Target, a DUF1934 domain-containing protein from Eggerthia catenaformis (possibly just one domain): MNKQIHYKAIFQNNQNQNKVEYCRIGNYEYQESLHHLSFDIEETPVHISYNEHQVKLVHGTSELNFKKDIEIANSYQTPYGNIEMISKIRNMKADDHKLHLIYDLYQDNHLITTVYLLVKFEDIHS

Starting binder, a nanobody numbered sequentially along its chain: DVQLVESGGGLVQPGGSLRLSCAASESFYVLDYFAWYRQGPGEQRELVAVILNERKTIYADSVKGRFTISRDNAKNMVYLLMSNLRPEDTAVYYCNRNDRGPWGQGTQVTVSS

Backbone model:
């Protein structure tokens, strides 16, 4: 089912911030008790799967997994080797219209970034 | 697409140093990885250095100990610090994001007396 998807992310590193914002037409499905969003940012496919307890973020070939109240180890393969990161949810609100996720990424016990992610989606009206 | 612009090349004497920069028009994703490649006259493009994250780097044997790749995600910049330069380092240097095109115009490095 096609939806209008609004994607906003704020990446915070020390005292600096990077912000991105996109509005795209994408696909939405509810399957296996998960909300699934699919859209492109530039030429990169993005897939987001979530419910009240977990989130999977796929951006091109990278994948990050999050689970409420637990740290998740992520291993991301590249042609040059693997990238290892620990993901941790700070806060999450999720329903059938939005995902609001605040998360931390760690490498070797160092906080690399905190990300404030908001994804909203709505019906397309003729 | 994200456009990458290389800069910082120039003419330098053997034993000299240069710092190449790679700037993006859009913010880097935290899982983005970057590489520097180079292409000498009549040669194929070859890998020079990779940065998978701030702490994991890979270098071609020919540049180990002389070149350092780094990144600044807040400034959307990737760098290649080249030290103890040799005539065989003469090439056009290109940066690349996530092992995908398109390639930029590159920046020329010429090591000559």
């Amino acid at each position: 089912m096609n939806k209008q998807i609004h994607y906003k992310a704020i990446f915070q590193n020390n005292q600096n911030q990077n912000k991105v914002e996109y509005c795209r037409i994408g696909n939405y499905e509810y399957q296996e008790s998960l909300h699934h969003l699919s859209f492109d940012i530039e030429e990169t496919p993005v897939h987001i799967s979530y419910n009240e307890h977990q989130v999977k973020l796929v951006h091109g070939t990278s994948e990050l997994n999050f689970k409420k109240d637990i740290e998740i180890a992520n291993s991301y393969q590249t042609p040059y080797g693997n990238i290892e990161m620990i993901s941790k949810i700070r806060n999450m609100k999720a329903d059938d219209h939005k995902l609001h996720l605040i998360y931390d990424l760690y490498q070797d016990n160092h906080l690399i970034t905190t990300v404030y992610l908001l994804v909203k989606f709505e019906d397309i009206h003729s | 697409d994200v456009q990458l612009v290389e800069s910082g090349g120039g003419l330098v004497q053997p034993g000299g140093s240069l710092r190449l920069s790679c700037a993006a028009s859009e913010s880097f994703y935290v899982l983005d990885y970057f590489a520097w490649y180079r292409q000498g006259p009549g040669e194929q493009r070859e890998l020079v250095a990779v940065i998978l994250n701030e702490r994991k780097t890979i270098y071609a044997d020919s540049v180990k100990g002389r070149f350092t790749i780094s990144r600044d995600n807040a400034k959307n910049m990737v760098y290649l610090l080249m030290s103890n330069l040799r005539p065989e380092d003469t090439a056009v240097y290109y940066c690349n994001r996530n092992d995908r095109g398109p390639w930029g115009q590159g920046t020329q490095v010429t090591v000559s007396s």

The site consisted mostly of target strands, plus a loop carrying P79 and Y80. Binder residues Y33, Y37, L47, V50, L52, I58 and D99 gathered around the target's Y80. CDR1 also reached target residues H59, L64 and M85, while CDR2 met I83, Q107 and H110. All structures and binding changes here came from a computational model, and none was measured.

Round 1 combined Y33→E, K56→Y, I58→L and R100→P. Binder Y33 had rested on target T78, P79 and Y80, I58 also touched Y80, K56 hydrogen-bonded to the target's N82 backbone, and R100 had no stable partner. This variant was predicted to bind far worse, and the model could not place it reliably. Trading a ring for a charge against the target loop may have hurt, though no mutation was isolated.

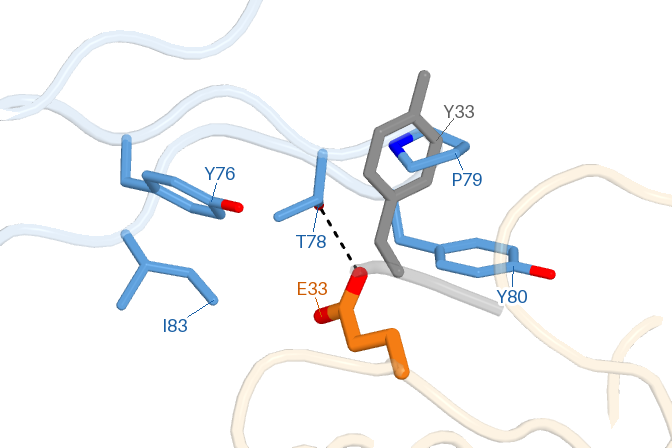
Y33→E near target Y76, T78, P79, Y80 and I83, with the old side chain gray, the new one orange and target residues blue. Throughout, dashed lines are the polar contacts of just the one model drawn; the text follows the consensus of the predictions, so the two can differ.

Round 2 made S27→T, E54→A and G101→E. Binder S27 had brushed target N18, K19 and V20, E54 had grazed N13, and G101 made no lasting contact. This form was predicted to grip more tightly and became the best design so far. T27 settled against the target's V20, plausibly through its added methyl group, while A54 and E101 had no consistent partners. The credit could not be divided.

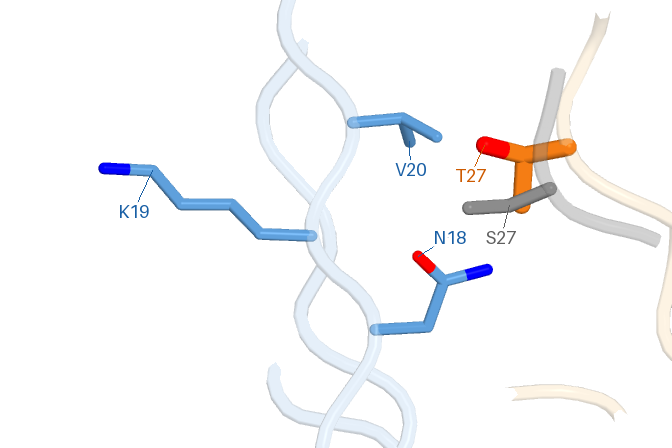
S27→T beside target N18, K19 and V20.

Round 3 tested N53→A in CDR2, where the asparagine now only skimmed target I83, M85 and Q107. The predicted result was far better, and the mutation was carried forward. A53 nestled against I83, the backbones of binder L52 and A54 gained hydrogen bonds to Q107, and A54 reached target I112. A small nonpolar side chain probably suited this greasy spot and let the loop sit closer.

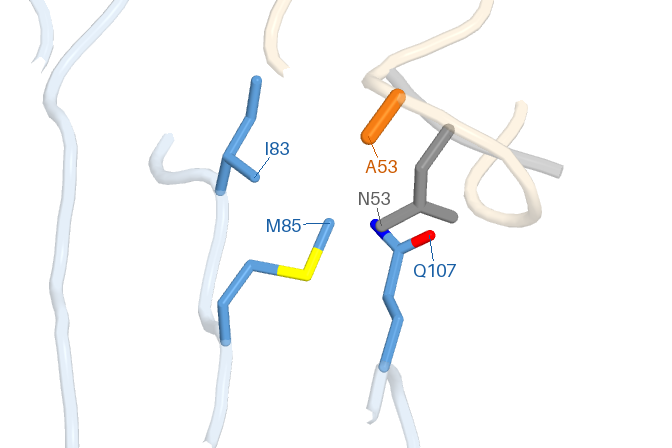
N53→A among target I83, M85 and Q107.

Round 4 made T27→S, Y29→F and A54→E. Binder T27 had touched target V20, Y29 lay against H59, and A54 met Q107 and I112. After these mutations, the predicted affinity was lower, and they were dropped. S27 formed a backbone hydrogen bond to target E42, while F29 and E54 kept their predecessors' partners. Losing the tyrosine hydroxyl may have mattered, but the contacts did not settle it.

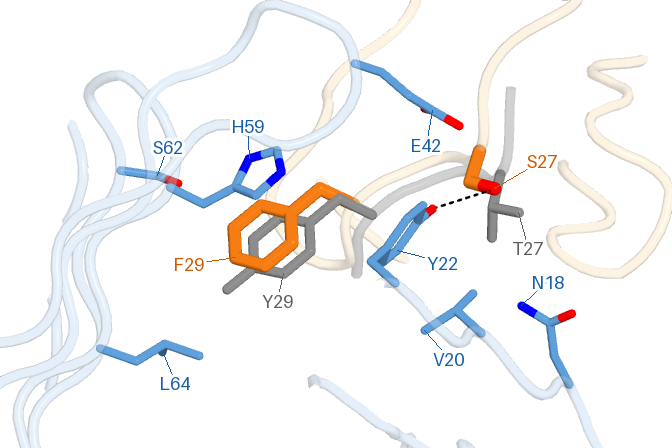
T27→S and Y29→F with target V20, Y22, E42 and H59.

Round 5 tried V30→L in CDR1, where valine sat against target F11 and L105. The variant was predicted to bind worse and was set aside. Leucine kept both partners, but binder R55 lost its hydrogen bond to target H110. The longer side chain may have nudged the binder out of position without reaching anything new.

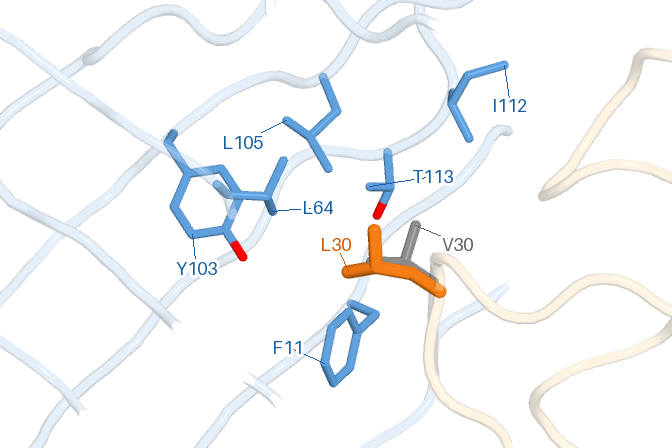
V30→L near target F11 and L105.

Round 6 combined V30→L, L31→I, Y33→W and A53→S. Binder V30 had touched target F11 and L105, and L31 lay on S62, L64 and M85. Y33 spanned Y76, T78, P79, Y80 and I83, with A53 also on I83. This form was expected to grip less tightly and was not kept. The binder shifted: L30 moved to the target stretch from L57 to L64, I31 to Y76 and I83, and S53 to Q107 and D108, while W33 lost Y76. The new contacts apparently did not repay the loss of the earlier fit.

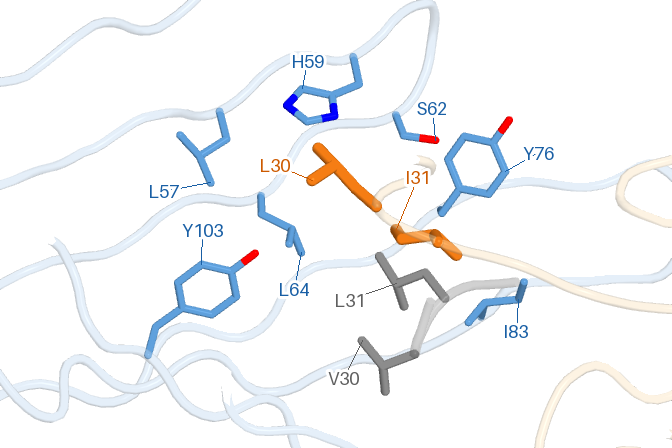
V30→L and L31→I near target L57, H59, L64, Y76 and I83, with the old binder laid onto the new pose.

Round 7 tested Y29→H, replacing the binder ring that leaned on target H59. The prediction was far worse, so tyrosine stayed. H29 still touched H59, although binder Y33 lost target Y76. A smaller, more polar ring may have supported CDR1 less well, but the contacts explained little of so large a drop.

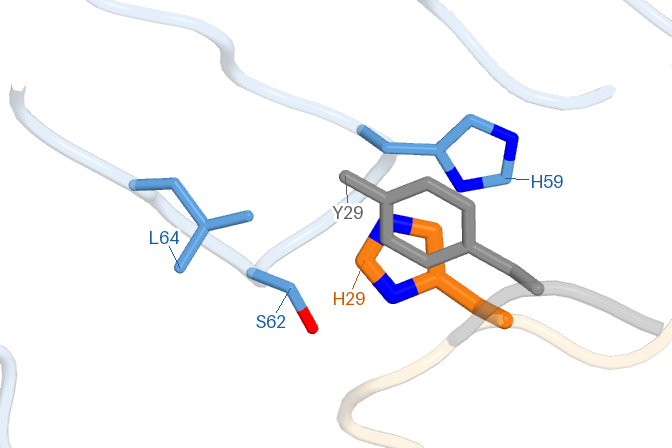
Y29→H beside target H59, S62 and L64.

Round 8 made K56→Y in CDR2, where lysine then had only glancing contact with target N82 and Q107. Afterward the predicted affinity was much lower, and lysine was retained. Y56 merely brushed target Q107 and D108, and binder R55 lost its hydrogen bond to H110. A flexible positive side chain may suit the surroundings of acidic D108 better than a bulky ring.

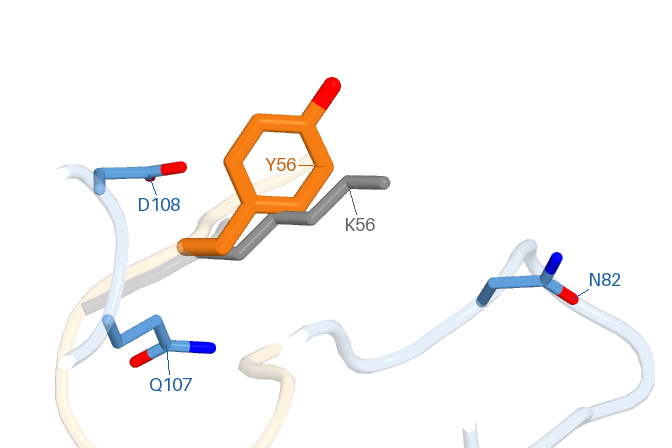
K56→Y near target N82, Q107 and D108.

Round 9 combined Y29→I, L31→K and A53→P. The old residues had touched, respectively, target H59, the S62/L64/M85 patch and I83. The variant was predicted to bind far worse, with no dependable pose, and was discarded. A charge on a largely nonpolar patch and a proline stiffening CDR2 were both plausible causes.

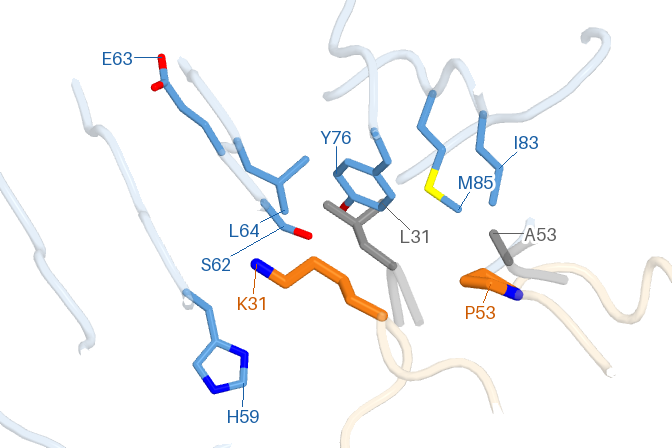
L31→K and A53→P with target S62, L64, I83 and M85.

Round 10 tried Y33→P, at the binder ring covering target Y76, T78, P79, Y80 and I83. This form was predicted to grip far less tightly and was dropped. Proline reached only T78 and Y80, and other CDR1 contacts rearranged. It likely lacked the broad aromatic face needed to cover this surface and may also have bent the backbone.

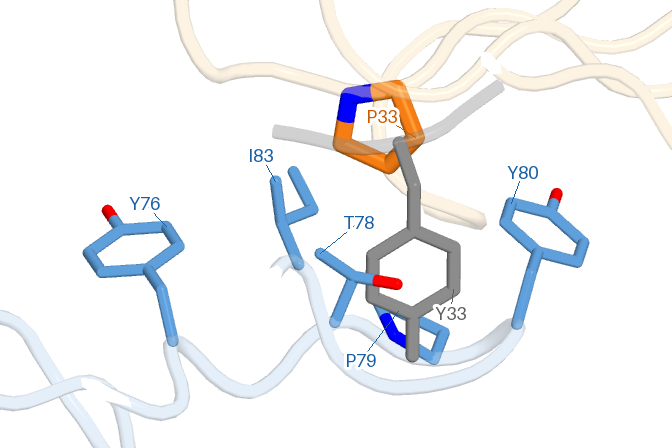
Y33→P against target Y76, T78, P79, Y80 and I83.

Round 11 made Y29→T, L31→Y, Y33→T and V50→I. Binder Y29 had met target H59, L31 the patch around L64, and both Y33 and V50 the Y80 ring. The computed outcome was far worse, with no trustworthy placement, and nothing was kept. Removing the rings at 29 and 33 while enlarging 31 probably spoiled the shape of CDR1.

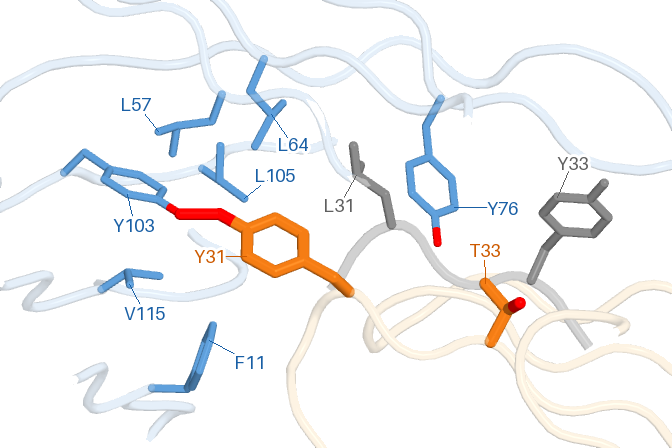
L31→Y and Y33→T with target F11, L64, Y76 and L105.

Round 12 combined T27→S, F28→I, A54→E and D99→G. Binder T27 had rested on target V20, F28 grazed N18, A54 met Q107 and I112, and D99 touched P79. After these mutations, the predicted affinity was higher, making this the best design so far. S27 hydrogen-bonded to target Y22 and, through its backbone, to E42. E54 kept alanine's partners, I28 and G99 had no stable ones, and binder L52 gained target Y80. Round 4 had shared T27→S and A54→E, so the difference seemed to lie in keeping Y29, adding I28 and G99, or both.

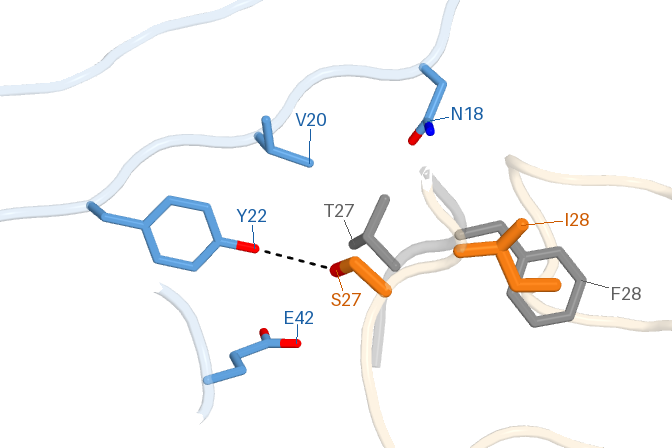
T27→S and F28→I near target N18, V20, Y22 and E42.

Round 13 made S27→T, Y29→Q, L31→R and Y33→H. Binder S27 had bonded to target Y22 and E42, Y29 lay on H59, L31 on the L64 patch, and Y33 on the surface around T78. The variant was predicted to bind far worse, could not be placed with confidence, and was set aside. CDR1 had probably become too polar for the surface it covered.

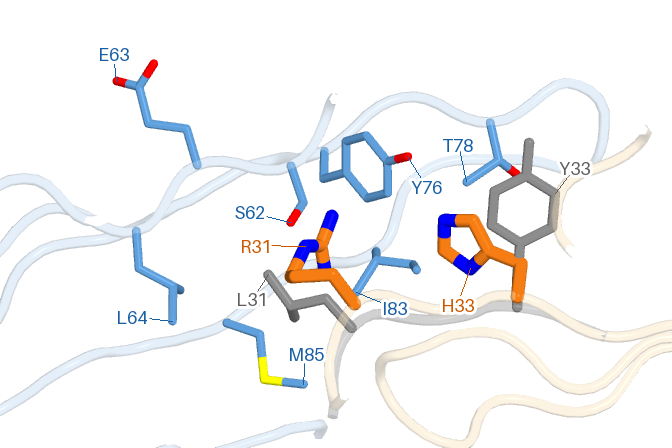
Y33→H and L31→R near target L64, Y76, T78 and M85, with the variant laid onto the earlier pose.

Round 14 combined Y29→F, A53→G and E54→Y. Binder Y29 had touched target H59, A53 touched I83, and E54 met Q107 and I112. This form was expected to grip far less tightly and was not kept. F29 stayed on H59 and Y54 added target M85, but G53 scarcely reached I83, and binder S27 lost its hydrogen bonds. The missing methyl at 53 and hydroxyl at 29 were both suspects.

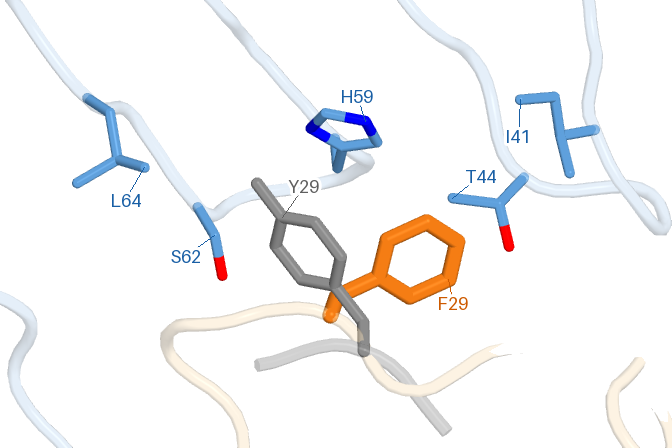
Y29→F with target I41, T44, H59, S62 and L64.

Round 15 tested R55→S in CDR2. Arginine had stretched across target Q107, H110 and I112, hydrogen-bonding to H110 and, by its backbone, to Q107. The prediction was far worse, so arginine stayed. Serine bonded to Q107 but reached neither H110 nor I112, and binder L52 and E54 lost their backbone bonds to Q107. The long side chain appeared to anchor the whole loop.

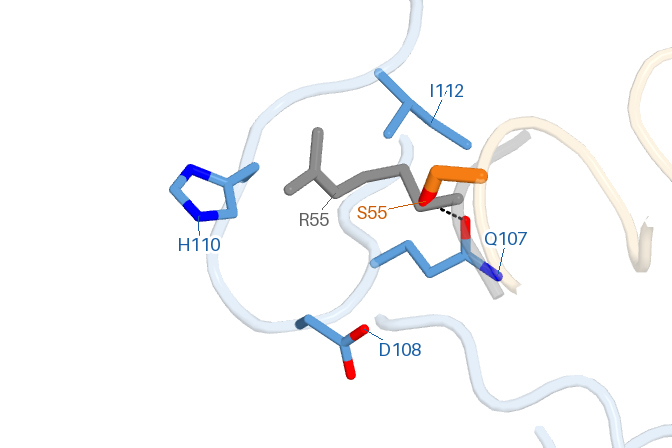
R55→S beside target Q107, D108, H110 and I112.

Round 16 tried R100→T in CDR3, where arginine just grazed target T44. The predicted affinity was about the same, and the best design so far was unchanged. Threonine found no regular partner, suggesting that this position contributed little to the interface.

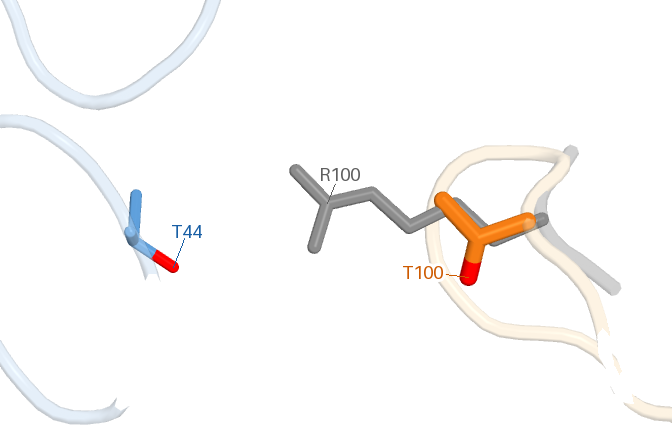
R100→T near target T44.

Round 17 made L31→F, at the leucine seated on target S62, L64 and M85. The variant was predicted to bind far worse and was dropped. Phenylalanine kept those partners and added Y76 and I83, but binder S27 lost its bond to target Y22, and V30 lost F11. The larger ring probably pushed its neighbors out of place.

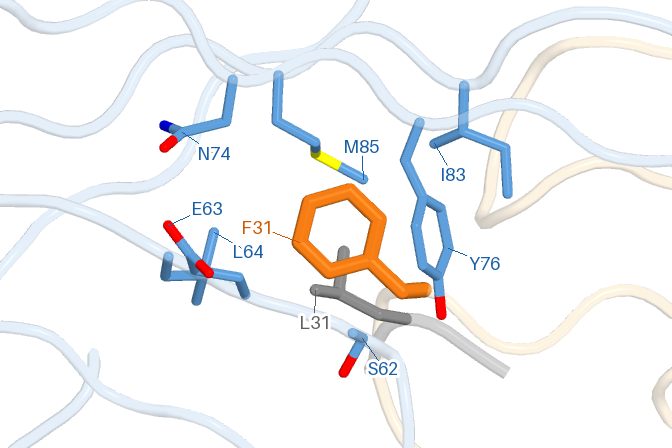
L31→F among target S62, L64, Y76, I83 and M85.

Round 18 combined Y29→F, L31→F and A53→G, whose old residues had touched target H59, the L64 patch and I83, respectively. This form was predicted to grip far less tightly and was discarded. F29 stayed on H59, F31 spread to target N74, Y76 and I83, G53 made only faint contact, and binder V30 again lost F11. L31→F alone had given a large predicted drop, and the accompanying mutations did not offset it.

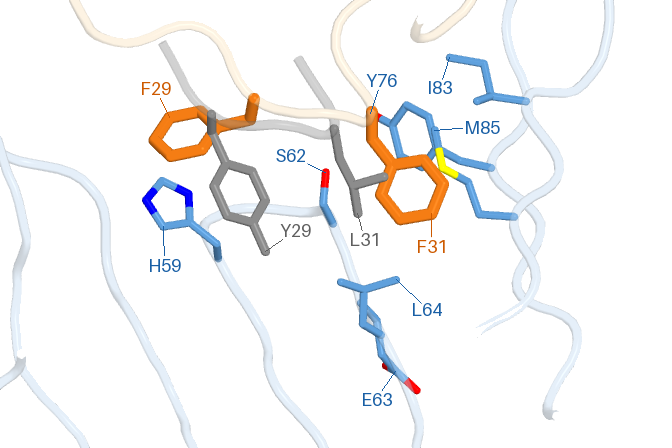
L31→F and Y29→F with target H59, L64, Y76 and M85.

Round 19 made L52→T, E54→R and R55→K. Binder L52 had lain against target T78, Y80, G81 and I83, E54 against I112, and R55 against H110 and I112, and each had a backbone bond to Q107. The computed outcome was far worse, with no reliable pose, and nothing was kept. A shorter, more polar residue at 52 and the loss of arginine's hydrogen-bonding head at 55 may together have loosened CDR2.

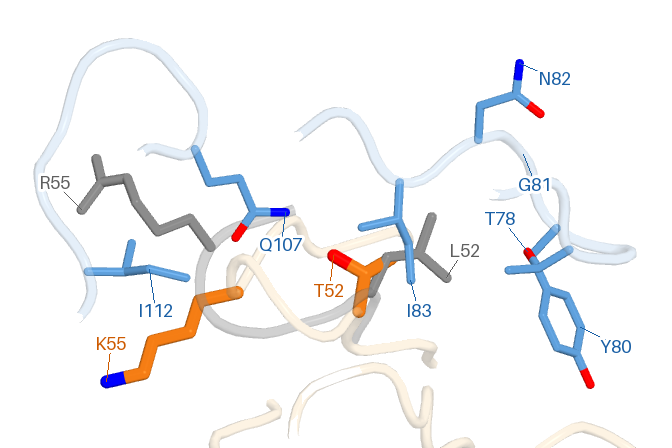
L52→T and R55→K near target T78, Y80, I83, Q107 and I112, with the variant laid onto the earlier pose.

The best design overall came from round 12 and was predicted to bind far better than the start, with a confidently modelled interface. It carried F28→I, N53→A, D99→G and G101→E, positions 27 and 54 having returned to their original residues.

Final binder: DVQLVESGGGLVQPGGSLRLSCAASESIYVLDYFAWYRQGPGEQRELVAVILAERKTIYADSVKGRFTISRDNAKNMVYLLMSNLRPEDTAVYYCNRNGREPWGQGTQVTVSS

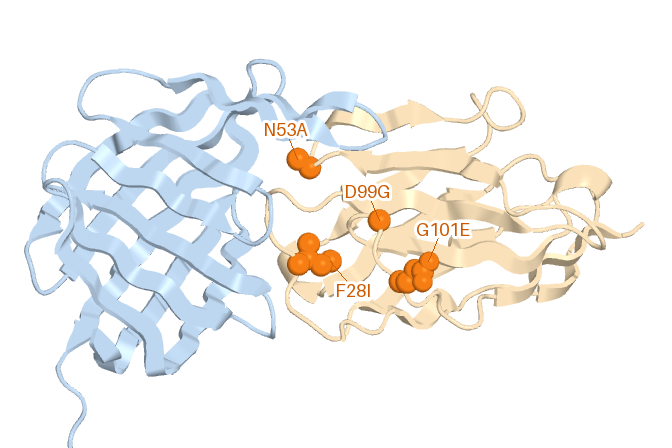
The final complex, with the target pale blue, the binder pale orange and side chains differing from the start as orange spheres.

For this target, the predictions favored an interface carried by CDR1, CDR2 and nearby framework, with little direct help from CDR3. The target's Y80 was enclosed by binder Y33, A35, L47, V50, L52 and I58 and hydrogen-bonded by Y37, although most of these were not tested individually. In CDR1, the favored side chains were tyrosine at 29 against target H59, compact valine at 30 against F11 and L105, leucine at 31 on L64 and M85, and a broad tyrosine ring at 33. In CDR2, alanine at 53 against target I83 gave the clearest predicted gain, apparently letting the backbone bond to Q107. It was best accompanied by long, positive side chains, with arginine at 55 reaching H110 and I112 and lysine at 56 near N82.

The predictions argued against extra bulk at binder positions 30, 31 and 56, and against shrinking 29, 33 or 55. Combinations that put charge at 31 or 33, or glycine at 53, also fared poorly. Touching more of the target did not ensure better predicted binding when neighboring contacts were lost.